Interviewer: How does a small protein grip a site that mixes backbone hydrogen-bonding groups, oily side chains and positive charges? That is the problem posed by the lasso peptide biosynthesis B2 protein of Sphingomonas sp. ID1715.

The target sequence is MRTLSIMGYALAPDVHACVADDRVYFLDAGRDRYCKAGPSASQALIARNKAASTPDNASLTPLVEAGLLTFSDDRRARLRLCTHPSPSDDLHGVRDRRASPRLTDIVDIAWLALLASRRLRRHGFADALRWAGVEAPVTGLRKSAIDELARCVACFEGARTLLPTSPRCLLDSLILRRWCSARGIATAMVIGIRPLPFAAHCWVEHEGVVLNGSKDSVANFKPICVA

The starting minibinder is MKKEREFEVEDKDGGLKKLVLVWEPDEDGNLYVEVYDKDSSSDEPVLYAKLNDDGDIINQTRTFSEEPLTDEELKKVLEVVRKL

Predicted structure:
Amino acid sequence: MRTLSIMGYALAPDVHACVADDRVYFLDAGRDRYCKAGPSASQALIARNKAASTPDNASLTPLVEAGLLTFSDDRRARLRLCTHPSPSDDLHGVRDRRASPRLTDIVDIAWLALLASRRLRRHGFADALRWAGVEAPVTGLRKSAIDELARCVACFEGARTLLPTSPRCLLDSLILRRWCSARGIATAMVIGIRPLPFAAHCWVEHEGVVLNGSKDSVANFKPICVA
Amino acid sequence: MKKEREFEVEDKDGGLKKLVLVWEPDEDGNLYVEVYDKDSSSDEPVLYAKLNDDGDIINQTRTFSEEPLTDEELKKVLEVVRKL
């Protein structure tokens, strides 16, 4: 019995989705989990992203019950799936990557690491993403020359290696995002998934340039969330 | 290298859900883990997971198909996975 054939669907709050290998994957940032939709549900969700099909509600019921989808009064709204493009470049070929962190840089990065760690532990993954992405409406924001980016990131990396905590892609991306914002550099934090074997990874971009990693390594991951 | 173990977890109705745990190490020393529902008609895992050297689950995804793991079943399954 189909109880909601006249209702629309939307991603639940703090839920993100992408298509990989003809299957829909979810990142539920509120519950810090990844989920894979079944084949029938995936096809229904892909169709709803295109806004071209009529509802097929039976295959979506487990996703609503799991809190990944919610009902929407807007039956015509397209389901939003992540379409973020793969990055075009990285910093590995940049000639002037030298920078030594100053003591104030080390203190600032240590403080950001403490704040990011506290956000993750006390308030969860979704809150940490919002915290890292809260920037003045890009006051002083500008497109930065690649040499400037490379020096800024090298300074961050140098200071980061002096901290007693082990590198982690999530924590380091959160810190780097805030580090760049403080310097007027617009960034995006991207979370991607690889279907088989399943893995998730996150990185920071400026204008399609990967700041903490190589474009080739992140190309293996399909973006699911851009914050 | 690839290993298997059968196990059961209590479902929400008090019955037993029969599962198969399959795992193998990768080149970096992590474990790739798949969990299958023994009675499912689907041939794909109900759970994918990856454990690091310290036994922490660093990646996981639950498959939401015909008979997905419930939240309570997942907790019990993850307890088993962590003991690898």

Designer: The binder's fifth strand pairs with a target strand, with side chains reaching onto the surrounding surface. Every structure and outcome here is computed, and none is experimentally tested. Each step alters the best binder so far, the incumbent, and is judged against it.

Interviewer: What does serine 65 to tyrosine do?

Designer: Predicted binding is weaker. Both side chains only graze the target's Gly38 and Pro62 from a loop, so the contacts don't explain the loss.

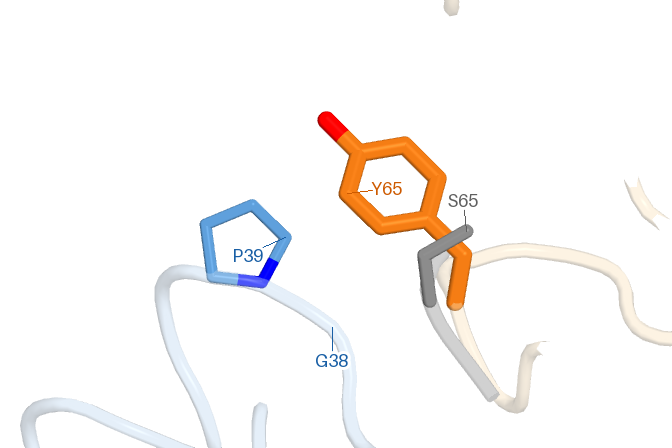
Serine 65 to tyrosine, with the old side chain gray, the new one orange, and target residues Gly38 and Pro39 blue. Each close-up shows one of several predicted models, with close polar atoms joined by dashes; the text goes by what most predictions agree on, which may be fewer bonds.

Interviewer: And asparagine 59 to aspartate, with aspartate 71 to leucine?

Designer: Predicted binding is far weaker, with no reliable placement of the binder. Its Asn59 originally lies against target Phe198 and Ala199 and hydrogen-bonds to the Ala200 backbone, while its Asp71 brushes target Arg33. Either substitution could be responsible.

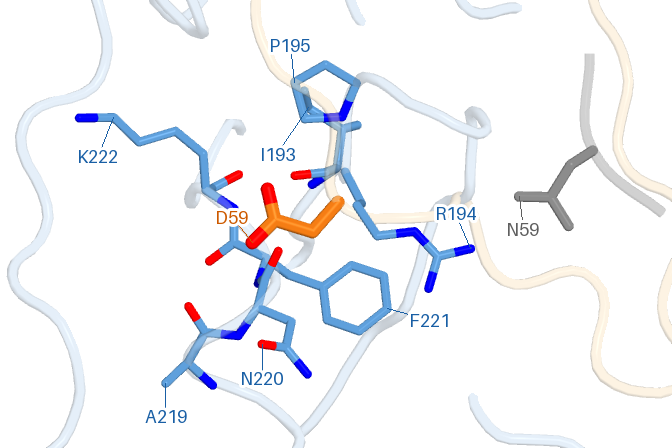
Asparagine 59 to aspartate, overlaid on the earlier pose near target Ile193, Arg194 and Pro195.

Interviewer: What about glutamate 44 to lysine, plus glutamine 60 to leucine?

Designer: The pair makes modelled binding much weaker and the pose uncertain. The binder's Glu44 forms salt bridges from a loop to target Arg23 and Lys36, so lysine plausibly brings repulsion. Its Gln60 hardly meets the target, but may matter too.

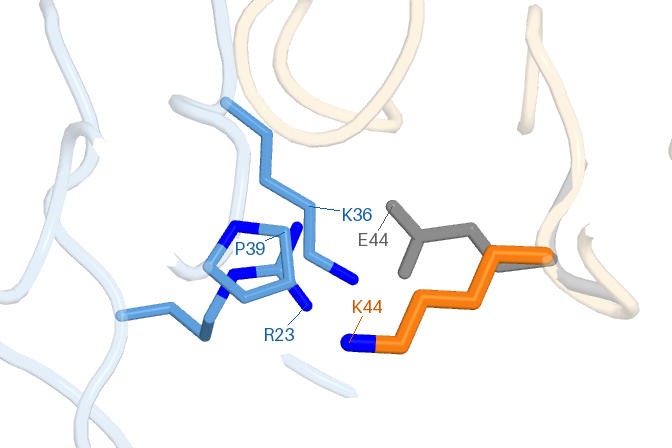
Glutamate 44 to lysine, overlaid on the earlier pose beside target Arg23 and Lys36.

Interviewer: Suppose glutamate 44 to lysine comes with threonine 61 to serine?

Designer: Again, expected binding is far weaker, without a dependable pose. Besides the charge reversal, serine removes a methyl group where the binder meets target Tyr34 and Phe198. The shared lysine is suspect, though never isolated.

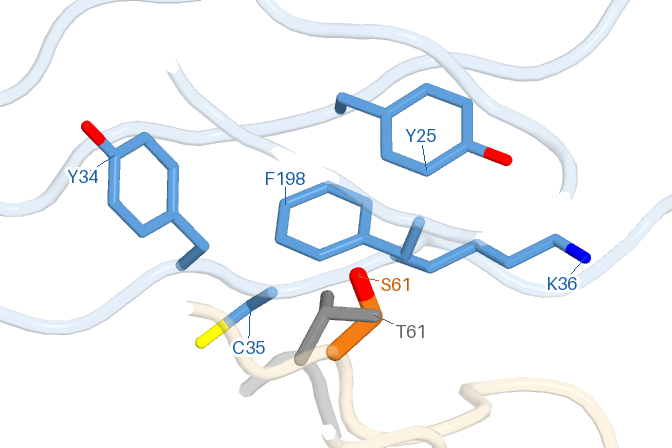
Threonine 61 to serine, overlaid on the earlier pose near target Tyr34, Lys36 and Phe198.

Interviewer: How does asparagine 59 to proline fare?

Designer: It gives much weaker predicted binding. Proline still touches target Phe198 and Ala199, but the pose shifts, and hydrogen bonds to target Ala200, Lys36 and Tyr34 disappear. Its rigid ring and missing amide hydrogen probably suit this strand poorly.

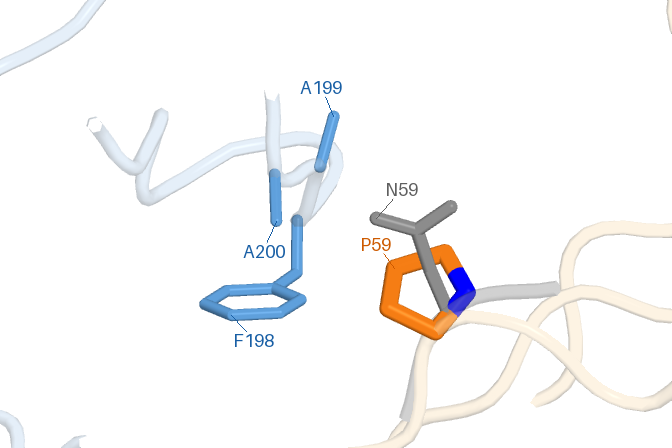
Asparagine 59 to proline, with target Phe198, Ala199 and Ala200.

Interviewer: And aspartate 71 to threonine?

Designer: Computed binding is far weaker, and no trustworthy pose emerges. This helix residue's faint contact with target Arg33 doesn't explain so large an effect. The starting design remains the incumbent.

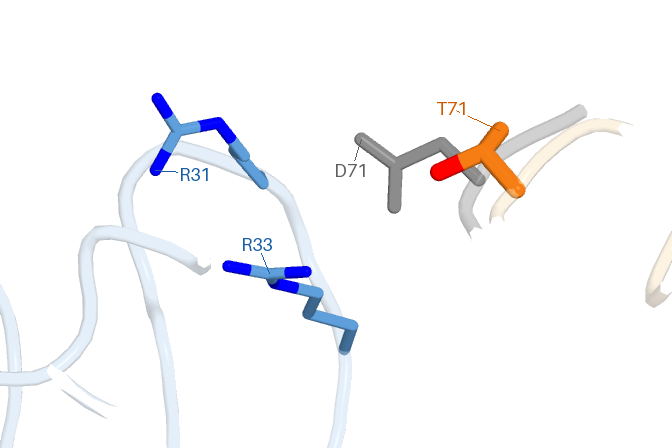
Aspartate 71 to threonine, near target Arg31 and Arg33.

Interviewer: What comes of tyrosine 48 to phenylalanine, with lysine 83 to serine?

Designer: Predicted binding is stronger, and both carry forward. On the binder's fourth strand, position 48 trades a hydrogen bond to target Lys36 for packing against Pro197 and Phe198. That nonpolar fit may outweigh the contacts lost by binder Asn59 and Thr61. Position 83 has no lasting target contact either way, but its contribution can't be separated.

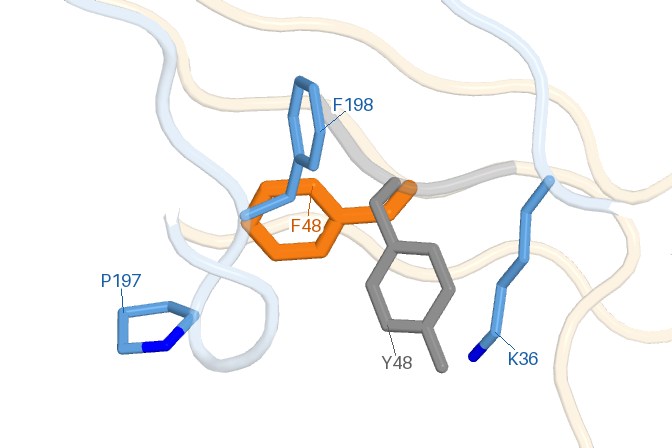
Tyrosine 48 to phenylalanine, with target Lys36, Pro197 and Phe198.

Interviewer: What about arginine 62 to glutamine?

Designer: This step yields stronger modelled binding and a new incumbent. Backbone hydrogen bonds to target Tyr34 and Lys36 persist, while a positive charge beside target Arg33 goes, probably easing repulsion. The binder's Asp71 also gains a salt bridge to target Arg31.

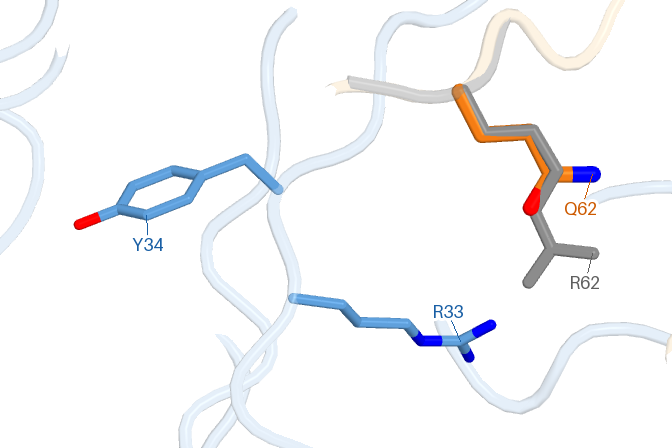
Arginine 62 to glutamine, beside target Arg33 and Tyr34.

Interviewer: And glutamine 62 to glutamate?

Designer: Binding is predicted to be far weaker. Glutamate keeps the backbone pairing and adds a salt bridge to target Arg33, and binder Thr63 now meets target Lys36. Those contacts don't account for the result, and glutamine stays.

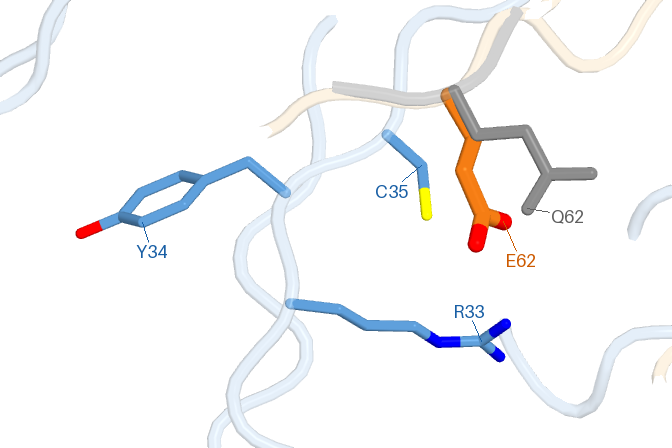
Glutamine 62 to glutamate, with target Arg33, Tyr34 and Cys35.

Interviewer: How does aspartate 71 to glutamate compare?

Designer: Predicted binding is about the same, so aspartate stays. The longer side chain loses the salt bridge to target Arg31, suggesting that this bridge contributes little.

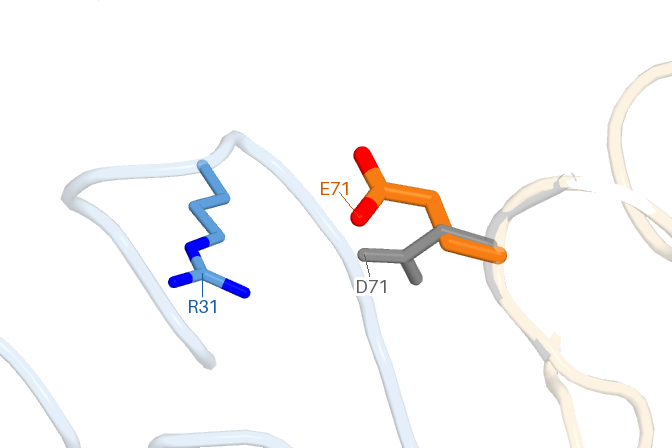
Aspartate 71 to glutamate, near target Arg31.

Interviewer: What about phenylalanine 64 to tyrosine?

Designer: Expected binding is essentially unchanged, and the incumbent holds. Either ring rests against target Cys35, Leu63, Ala66 and Leu68, with backbone bonds to Lys36 and Gly38. Tyrosine adds a hydrogen bond to target Arg33, perhaps only repaying the cost of taking its hydroxyl out of water.

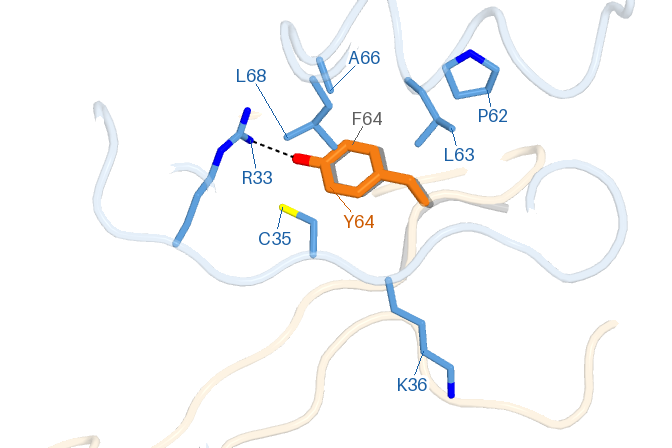
Phenylalanine 64 to tyrosine, among target Arg33, Cys35, Leu63, Ala66 and Leu68.

Interviewer: And glutamine 60 to glycine?

Designer: That makes predicted binding much weaker. Both residues merely skim target Tyr34 and Phe198, but binder Tyr32 loses its packing against target Pro197. Glycine's flexibility may loosen the pairing strand.

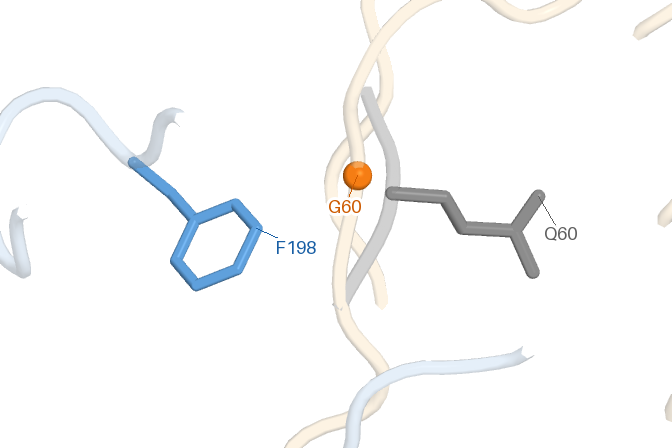
Glutamine 60 to glycine, near target Phe198.

Interviewer: What does tyrosine 32 to histidine do?

Designer: Modelled binding comes out far weaker. Tyrosine, on the third strand, leans on target Pro197, which the smaller, more polar histidine scarcely reaches. Binder Asn59 also loses its bond to target Ala200, and binder Lys50 approaches the like-charged target Arg194.

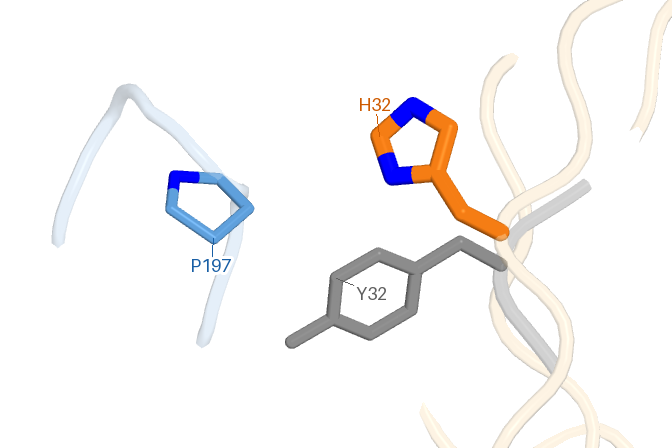
Tyrosine 32 to histidine, beside target Pro197.

Interviewer: And phenylalanine 48 to histidine?

Designer: Here too, predicted binding is much weaker. Histidine still meets target Phe198, but binder Asn59 loses contact with target Ala199, and binder Thr61 loses its bond to target Tyr34. The position seems to prefer a nonpolar ring.

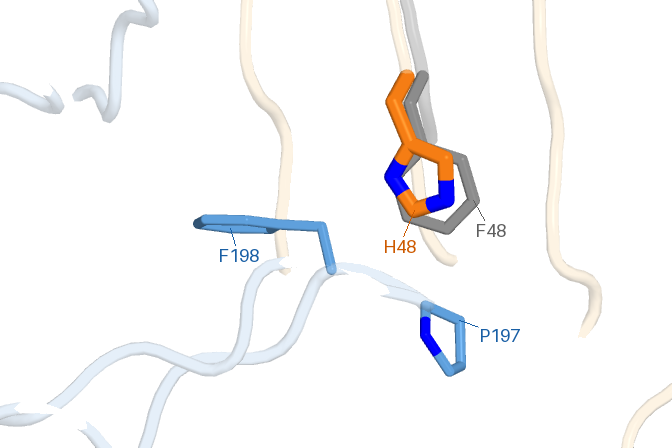
Phenylalanine 48 to histidine, with target Pro197 and Phe198.

Interviewer: How about phenylalanine 64 to tryptophan?

Designer: Far weaker binding is predicted, with no credible pose. The double ring may be too bulky for the patch that phenylalanine occupies at target Cys35, Leu63, Ala66 and Leu68.

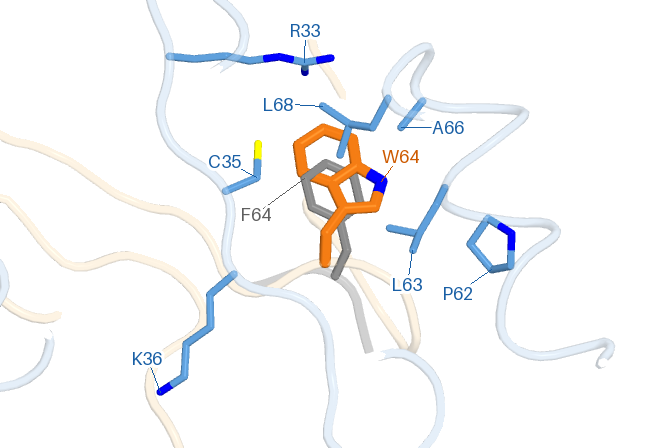
Phenylalanine 64 to tryptophan, among target Cys35, Leu63, Ala66 and Leu68.

Interviewer: What follows from threonine 61 to glutamine, with proline 68 to isoleucine?

Designer: Together they give weaker computed binding. Glutamine keeps target Phe198 and reaches Tyr25, Cys35 and Lys36, but gives up Tyr34. Isoleucine settles against target Pro62, which proline only brushes, while binder Asn59 loses its bond to target Ala200. Neither substitution can be blamed alone, and neither is kept.

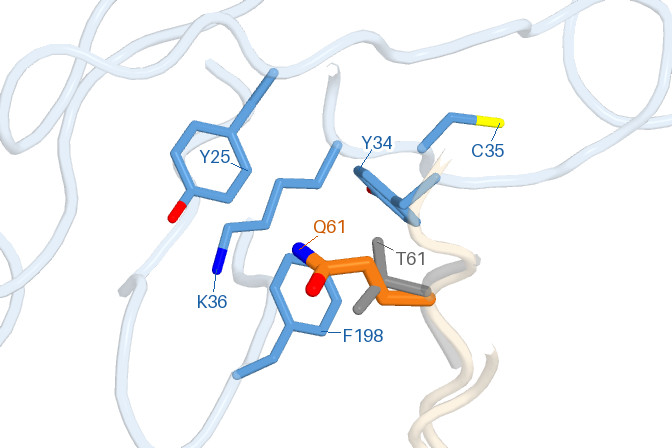
Threonine 61 to glutamine, with target Tyr25, Tyr34, Cys35, Lys36 and Phe198.

Interviewer: And threonine 61 to isoleucine?

Designer: Predicted binding is stronger, making this the incumbent. Isoleucine gives up threonine's hydrogen bond to the target's Tyr34 backbone, but still packs against Tyr34 and Phe198 and adds Tyr25, Cys35 and Lys36. A hydrophobic, beta-branched side chain probably suits both the strand and these largely aromatic neighbors.

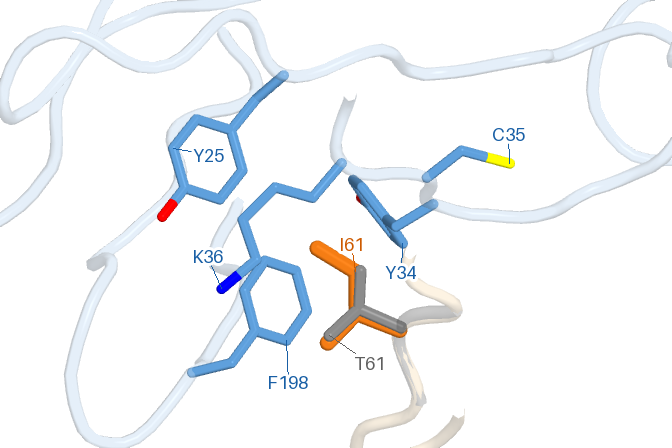
Threonine 61 to isoleucine, with target Tyr25, Tyr34, Cys35, Lys36 and Phe198.

Interviewer: What about glutamine 60 to arginine?

Designer: Modelled binding stays roughly level, and glutamine remains. Both side chains only graze target Tyr34 and Phe198, which may be why the swap is tolerated.

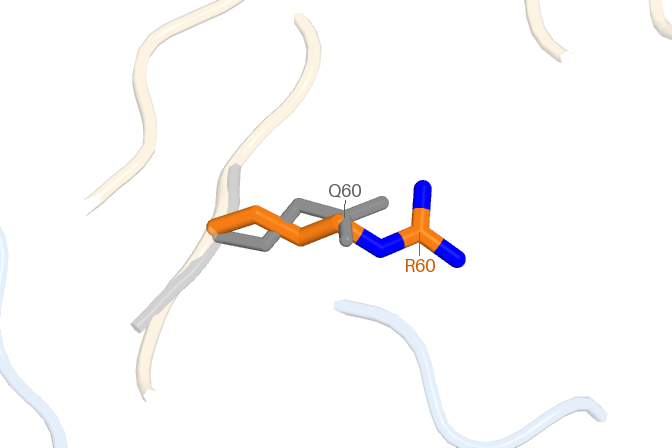
Glutamine 60 to arginine, with no target residue close enough to draw.

Interviewer: Which design comes out best overall?

Designer: The one carrying Phe48, Ile61, Gln62 and Ser83. Its predicted binding is far stronger than the starting design's, and its interface is confidently modelled.

Its sequence is MKKEREFEVEDKDGGLKKLVLVWEPDEDGNLYVEVYDKDSSSDEPVLFAKLNDDGDIINQIQTFSEEPLTDEELKKVLEVVRSL

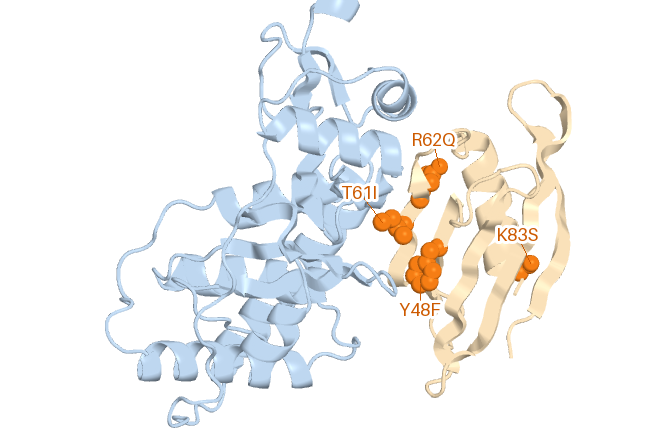
The final complex, with the target pale blue, the binder pale orange, and side chains that differ from the start as orange spheres.

Interviewer: So what does this target want from a binder?

Designer: The predictions favor a strand whose backbone, at positions 62 and 64, pairs with target Tyr34, Lys36 and Gly38. Along that binder strand, they favor asparagine at 59 for its hydrogen bond, hydrophobic isoleucine at 61, neutral glutamine at 62, and phenylalanine or tyrosine at 64. Alongside, binder Tyr32 and Phe48 cover target Pro197 and Phe198. Acidic residues at binder positions 44 and 71 look worth keeping, though 44 never changes alone and the salt bridge from 71 seems dispensable.

In the binder, the predictions disfavor proline at 59, glycine at 60, arginine or glutamate at 62, histidine at 32 or 48, tryptophan at 64 and tyrosine at 65. An extra hydrogen bond or salt bridge does not by itself bring stronger predicted binding.